# A nanobody against a Thermotogae polyhydroxyalkanoic acid system protein

Let us begin with a tryptophan. It sat on a strand of our target, a polyhydroxyalkanoic acid system protein from Thermotogae, in a site that also took in a helical face and an acidic loop. Every structure and binding outcome here was computed rather than measured.

The target: MKELSVIIEHTLGIEEAIKRLNKKIEELKSEYEGKFALDSTWEDDSLRFRLKAAGMKTEGSVKFADSTVTLSGKLPLTLAAFRGRIESTLRAELLKVLCDCD

The starting nanobody: AVQLQASGGGFVQPGGSLRLSCAASGFRFWLYGMGWFRQAPGKEREFVSAIRGISGTPYYADSVKGRFTISRDNSKNTVYLQMNSLRAEDTATYYCAATNSYYVGPEEFDYWGQGTQVTVSS

Numbering ran sequentially along each chain, without an antibody scheme, which made that tryptophan W42. All three of the nanobody's binding loops, CDR1 to CDR3, reached it. Each step modified the current lead, initially the starting nanobody.

## W30E

We start with W30E in CDR1, where the binder's tryptophan lay against target E15, I18 and K19. Compared with the current lead, its predicted binding was judged far worse. No reliable pose emerged. Glutamate probably sacrificed nonpolar contact while bringing negative charge toward target E15.

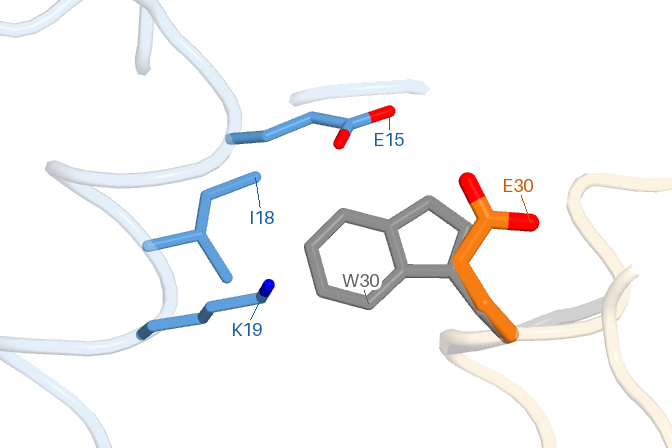
W30E overlaid on the earlier pose, with the old side chain gray, the new one orange, and target E15, I18 and K19 blue. The close-ups each come from a single predicted structure, whose polar contacts are dashed; the text counts only contacts that most of the models share.

## Y32F, S55R and N100Y

Next came Y32F, S55R and N100Y. Binder Y32 grazed target W42 and S55 grazed target E26, while N100 hydrogen-bonded to the W42 backbone through both backbone and side chain. Following these substitutions, the target was expected to be bound far less well. The binder could not be placed confidently, and the lost asparagine was only one possible cause.

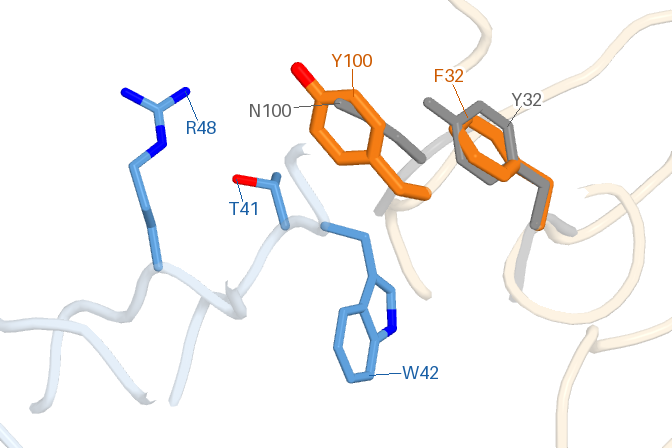
N100Y and Y32F overlaid on the earlier pose, with target T41, W42 and R48.

## Y32G, R52K and Y103F

Here Y32G accompanied R52K and Y103F. Binder R52 had formed a salt bridge with target E26, and Y103 had both leaned on and hydrogen-bonded to target K29 and L38. All told, the variant was predicted to bind far more weakly. Its pose was uncertain. Glycine may have loosened CDR1, though no substitution was isolated.

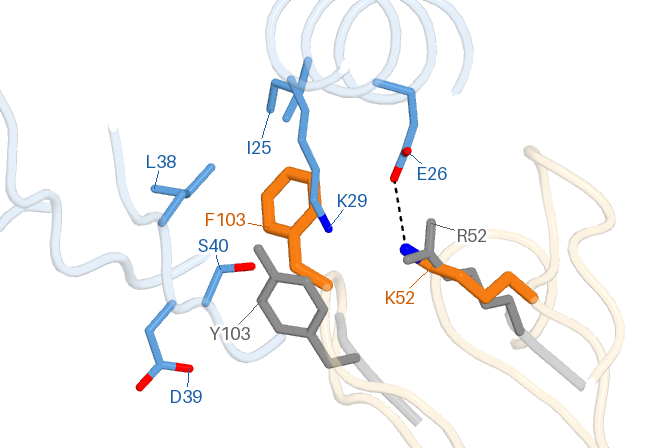
Y103F and R52K with target E26, K29 and L38.

## Y102W

Y102W enlarged a CDR3 residue that hydrogen-bonded to target E26, touched K29 and paired backbones with S40. With it, the binder likely ranked alongside the current lead in predicted binding, and the substitution was not kept. Tryptophan preserved the pairing, reached target L21, I25 and L47, and hydrogen-bonded to N22. Those gains perhaps balanced the lost contacts.

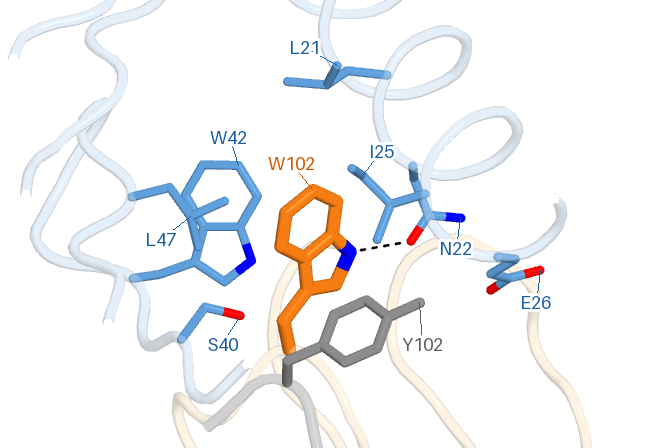
Y102W with target L21, N22, I25, S40 and L47.

## N100V

Now consider N100V alone, replacing the CDR3 asparagine that held the backbone of target W42. Against the current lead, its computed binding was judged far worse. There was no dependable pose. Valine's side chain cannot hydrogen-bond, which suggested that the amide helped secure the loop to the strand.

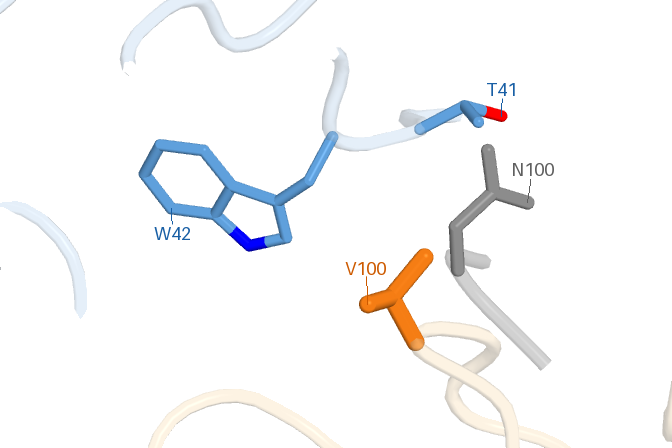
N100V with target T41 and W42.

## Y32K

Y32K put a charge where the binder's tyrosine had only brushed target W42. Afterward, the target was expected to be bound much less well. No convincing complex formed, which so slight a contact could not explain. The ring may have supported the binder's own loops.

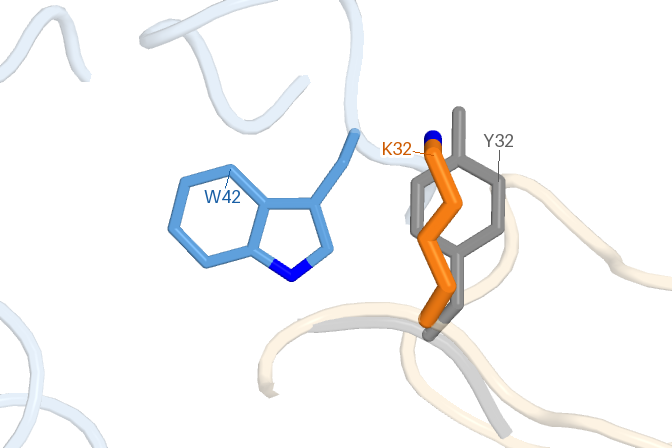
Y32K with target W42.

## L31G and S101R

L31G removed a leucine resting on target I18 and W42, and S101R enlarged a serine that skimmed target S40 and T41. Overall, the variant was predicted to bind far more weakly. Its placement was unresolved; lost nonpolar contact and crowding by arginine were both plausible causes.

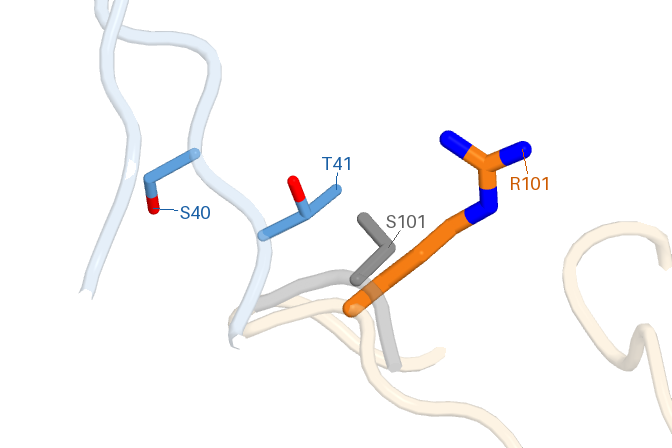
S101R with target S40 and T41.

## R28N, I54N and S55G

This step combined R28N, I54N and S55G. Binder R28 had paired with target D45, I54 had covered target N22 and W42, and S55 had made little contact. The variant likely ranked far below the current lead in predicted binding. No trustworthy pose remained, perhaps because a salt bridge and a hydrophobic contact went together. The starting nanobody still led.

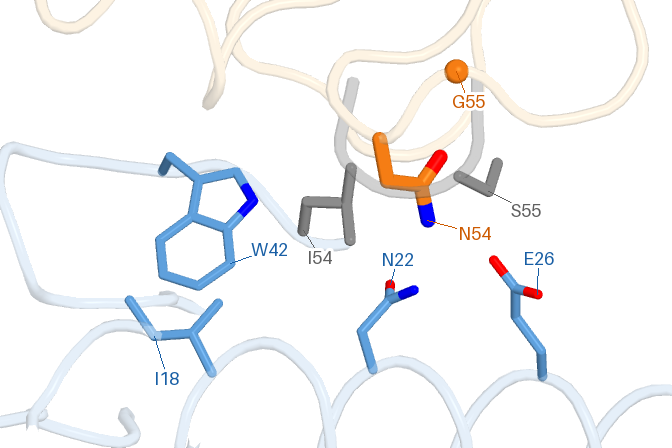
I54N and S55G overlaid on the earlier pose, with target I18, N22, E26 and W42.

## R52K and Y102M

R52K and Y102M changed binder residues that both engaged target E26, by salt bridge and hydrogen bond respectively. Against the current lead, predicted binding was judged far better, and both were carried forward.

Lysine kept the salt bridge, despite the like charge of target K29 nearby. Methionine kept the backbone pairing with target S40 and settled against I25 and L47. Its flexible, nonpolar chain probably suited that patch between helix and strand, although the credit could not be divided.

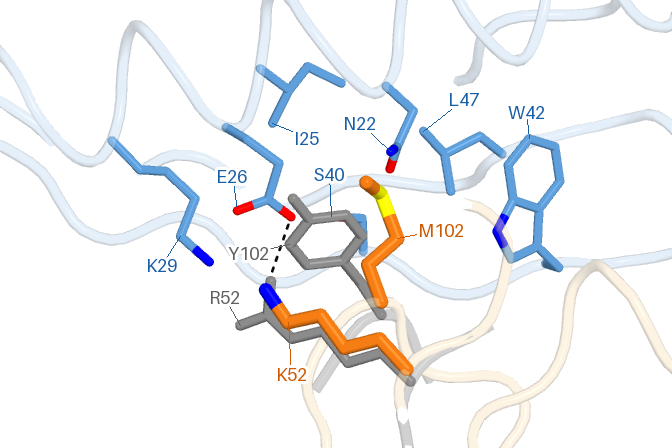
Y102M and R52K with target I25, E26, K29, S40 and L47.

## N100T and Y103L

N100T replaced the asparagine on target T41 and W42, and Y103L the tyrosine lying across target K29, L38 and D39. Following these substitutions, the target was expected to be bound far less well. Threonine kept the backbone pairing with target W42 but lost the side-chain bond, and leucine scarcely reached the target. The missing amide was again a reasonable suspect.

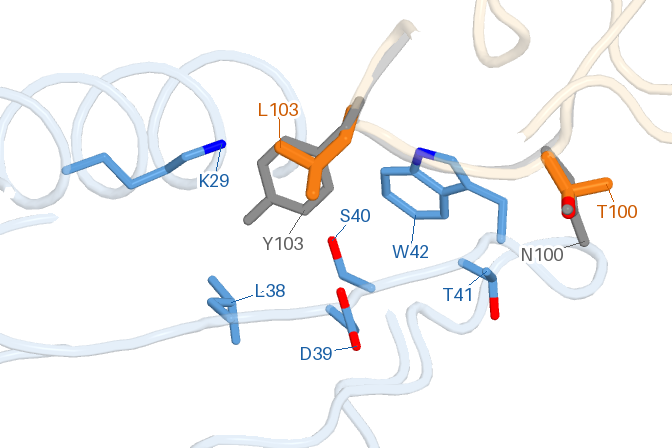
N100T and Y103L with target K29, L38, T41 and W42.

## Y103D

Y103D exchanged that same tyrosine, which also hydrogen-bonded to the backbone of target L38, for a small acid. All told, the variant was predicted to bind more strongly, and it became the current lead. Aspartate made no persistent target contact, so the contacts did not explain the gain. Attraction toward target K29 was one possibility.

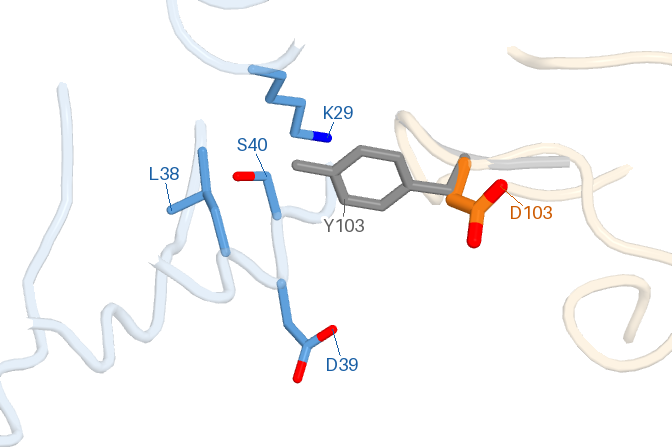
Y103D with target K29, L38 and D39.

## S55Y and M102Y

S55Y enlarged a serine just reaching target N22 and E26, while M102Y replaced the methionine on target I25, S40 and L47. With these, the binder likely ranked far below the current lead in predicted binding.

Yet binder Y55 hydrogen-bonded to the backbone of target K19, and Y102 to target N22 and E26. Contact with target L47 disappeared, however, and the new polar bonds may not have repaid the cost of shedding water.

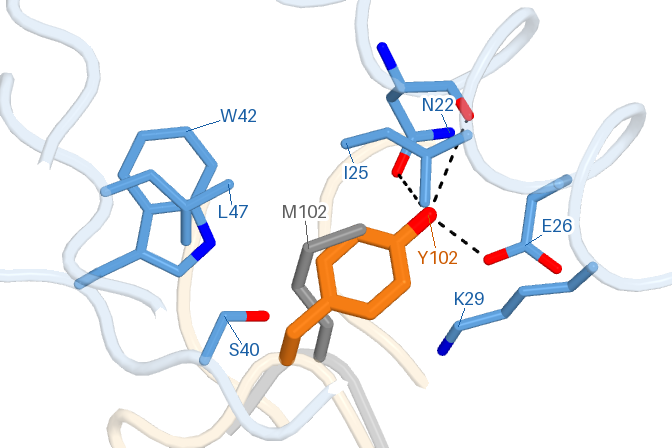
M102Y with target N22, I25, E26 and L47.

## R28K, Y32W and S55Q

Then came R28K, Y32W and S55Q. Binder R28 had touched target D44 and paired with D45, whereas Y32 and S55 made only glancing contacts. Against the current lead, computed binding was judged better, and all three were kept.

Lysine formed salt bridges with both target aspartates, glutamine hydrogen-bonded to target N22, and binder W32 still only brushed target W42. Either new polar interaction might have helped, but neither was tested alone.

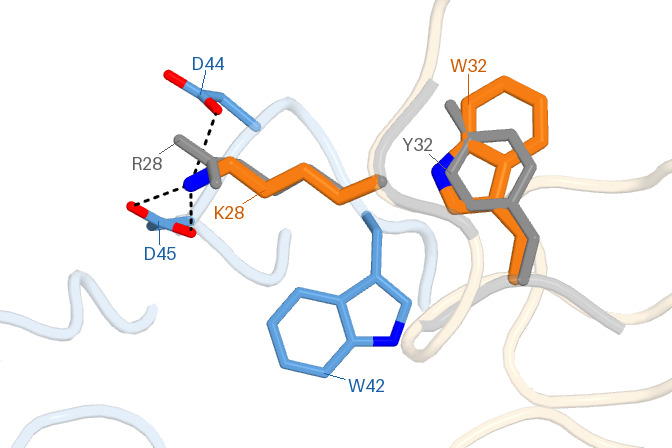
R28K and Y32W with target W42, D44 and D45.

## L31Y, N100H and S101F

L31Y, N100H and S101F altered the leucine on target I18 and W42, the asparagine bonded to W42, and the serine beside target T41. Taken together, they were predicted to weaken binding greatly.

Tyrosine added a hydrogen bond to target D45 and phenylalanine rested on target T41, but histidine lost the side-chain bond to W42. Binder M102 also slipped off target L47, suggesting that the bulkier residues disturbed the wider fit.

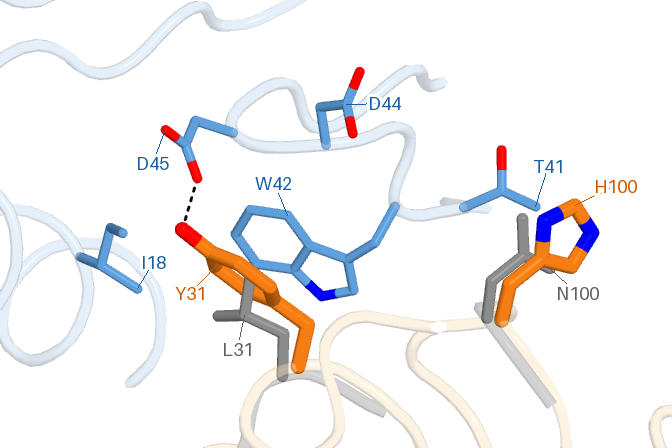
L31Y and N100H with target I18, T41, W42 and D45.

## L31N and I54S

L31N and I54S put polar groups where both binder residues had covered target I18 and W42. Following this pair, the target was expected to be bound far less well.

Asparagine hydrogen-bonded to the backbone of target D44 and serine to target N22, but neither reached I18, and binder Q55 lost its bond to N22. Hydrogen bonds apparently could not replace the nonpolar cover.

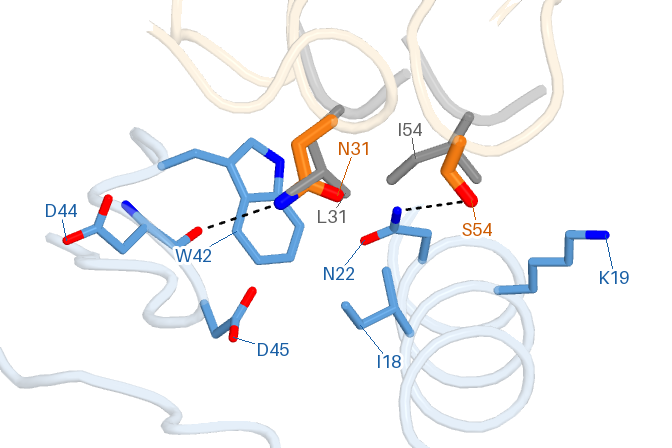
L31N and I54S with target I18, N22, W42 and D44.

## W30H and M102F

W30H shrank the ring spanning target E15, I18 and K19, and M102F replaced the methionine on target I25, S40 and L47. With both, the binder likely ranked far below the current lead in predicted binding.

Histidine hydrogen-bonded to target E15 but left I18 and K19. Phenylalanine retained methionine's contacts and added target N22 and E26, while binder Q55 lost its hydrogen bond. Reduced helix coverage or crowding could have been responsible.

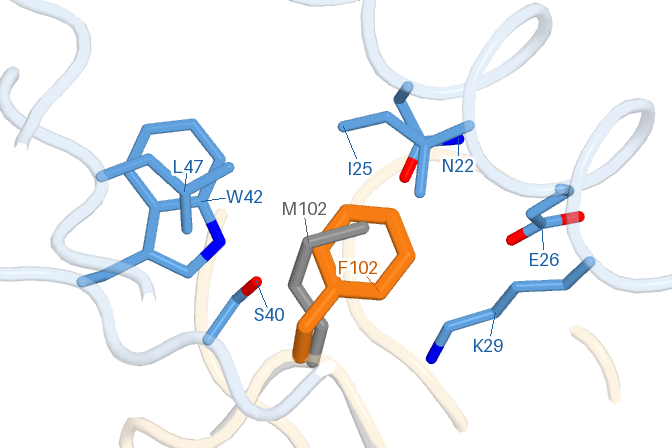
M102F with target N22, I25, E26 and L47.

## R28K, Y32W, R52K, S55Q, Y102M and Y103D together

The best design carried these six substitutions, with a confidently modelled interface and far better predicted binding than the start. In this model, binder D103 formed a salt bridge with target K29, though it also lay near acidic D39.

The final nanobody: AVQLQASGGGFVQPGGSLRLSCAASGFKFWLWGMGWFRQAPGKEREFVSAIKGIQGTPYYADSVKGRFTISRDNSKNTVYLQMNSLRAEDTATYYCAATNSMDVGPEEFDYWGQGTQVTVSS

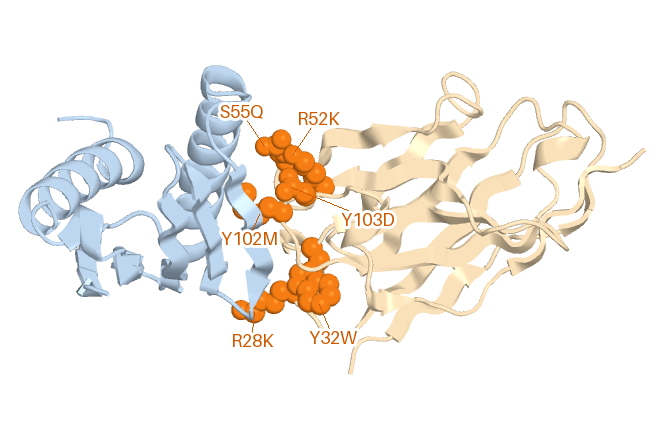
The whole final complex, with the target pale blue, the binder pale orange and side chains differing from the start as orange spheres.

So what did this target want? Around target W42 and I18, the predictions favored nonpolar cover from binder W30, L31 and I54. Along the strand, they favored asparagine at binder position 100, bonded to the W42 backbone, and methionine at 102, reaching target I25 and L47. Around that core, the preferred design set lysine at 28 against target D44 and D45, lysine at 52 against E26, glutamine at 55 against N22, and aspartate at 103 against K29. Only the aspartate's benefit was isolated.

The predictions argued against an acid at binder position 30, lysine in place of the ring at 32, and every tested replacement of N100. Combinations with small or polar residues at 31 or 54 also fared poorly, even when they added hydrogen bonds.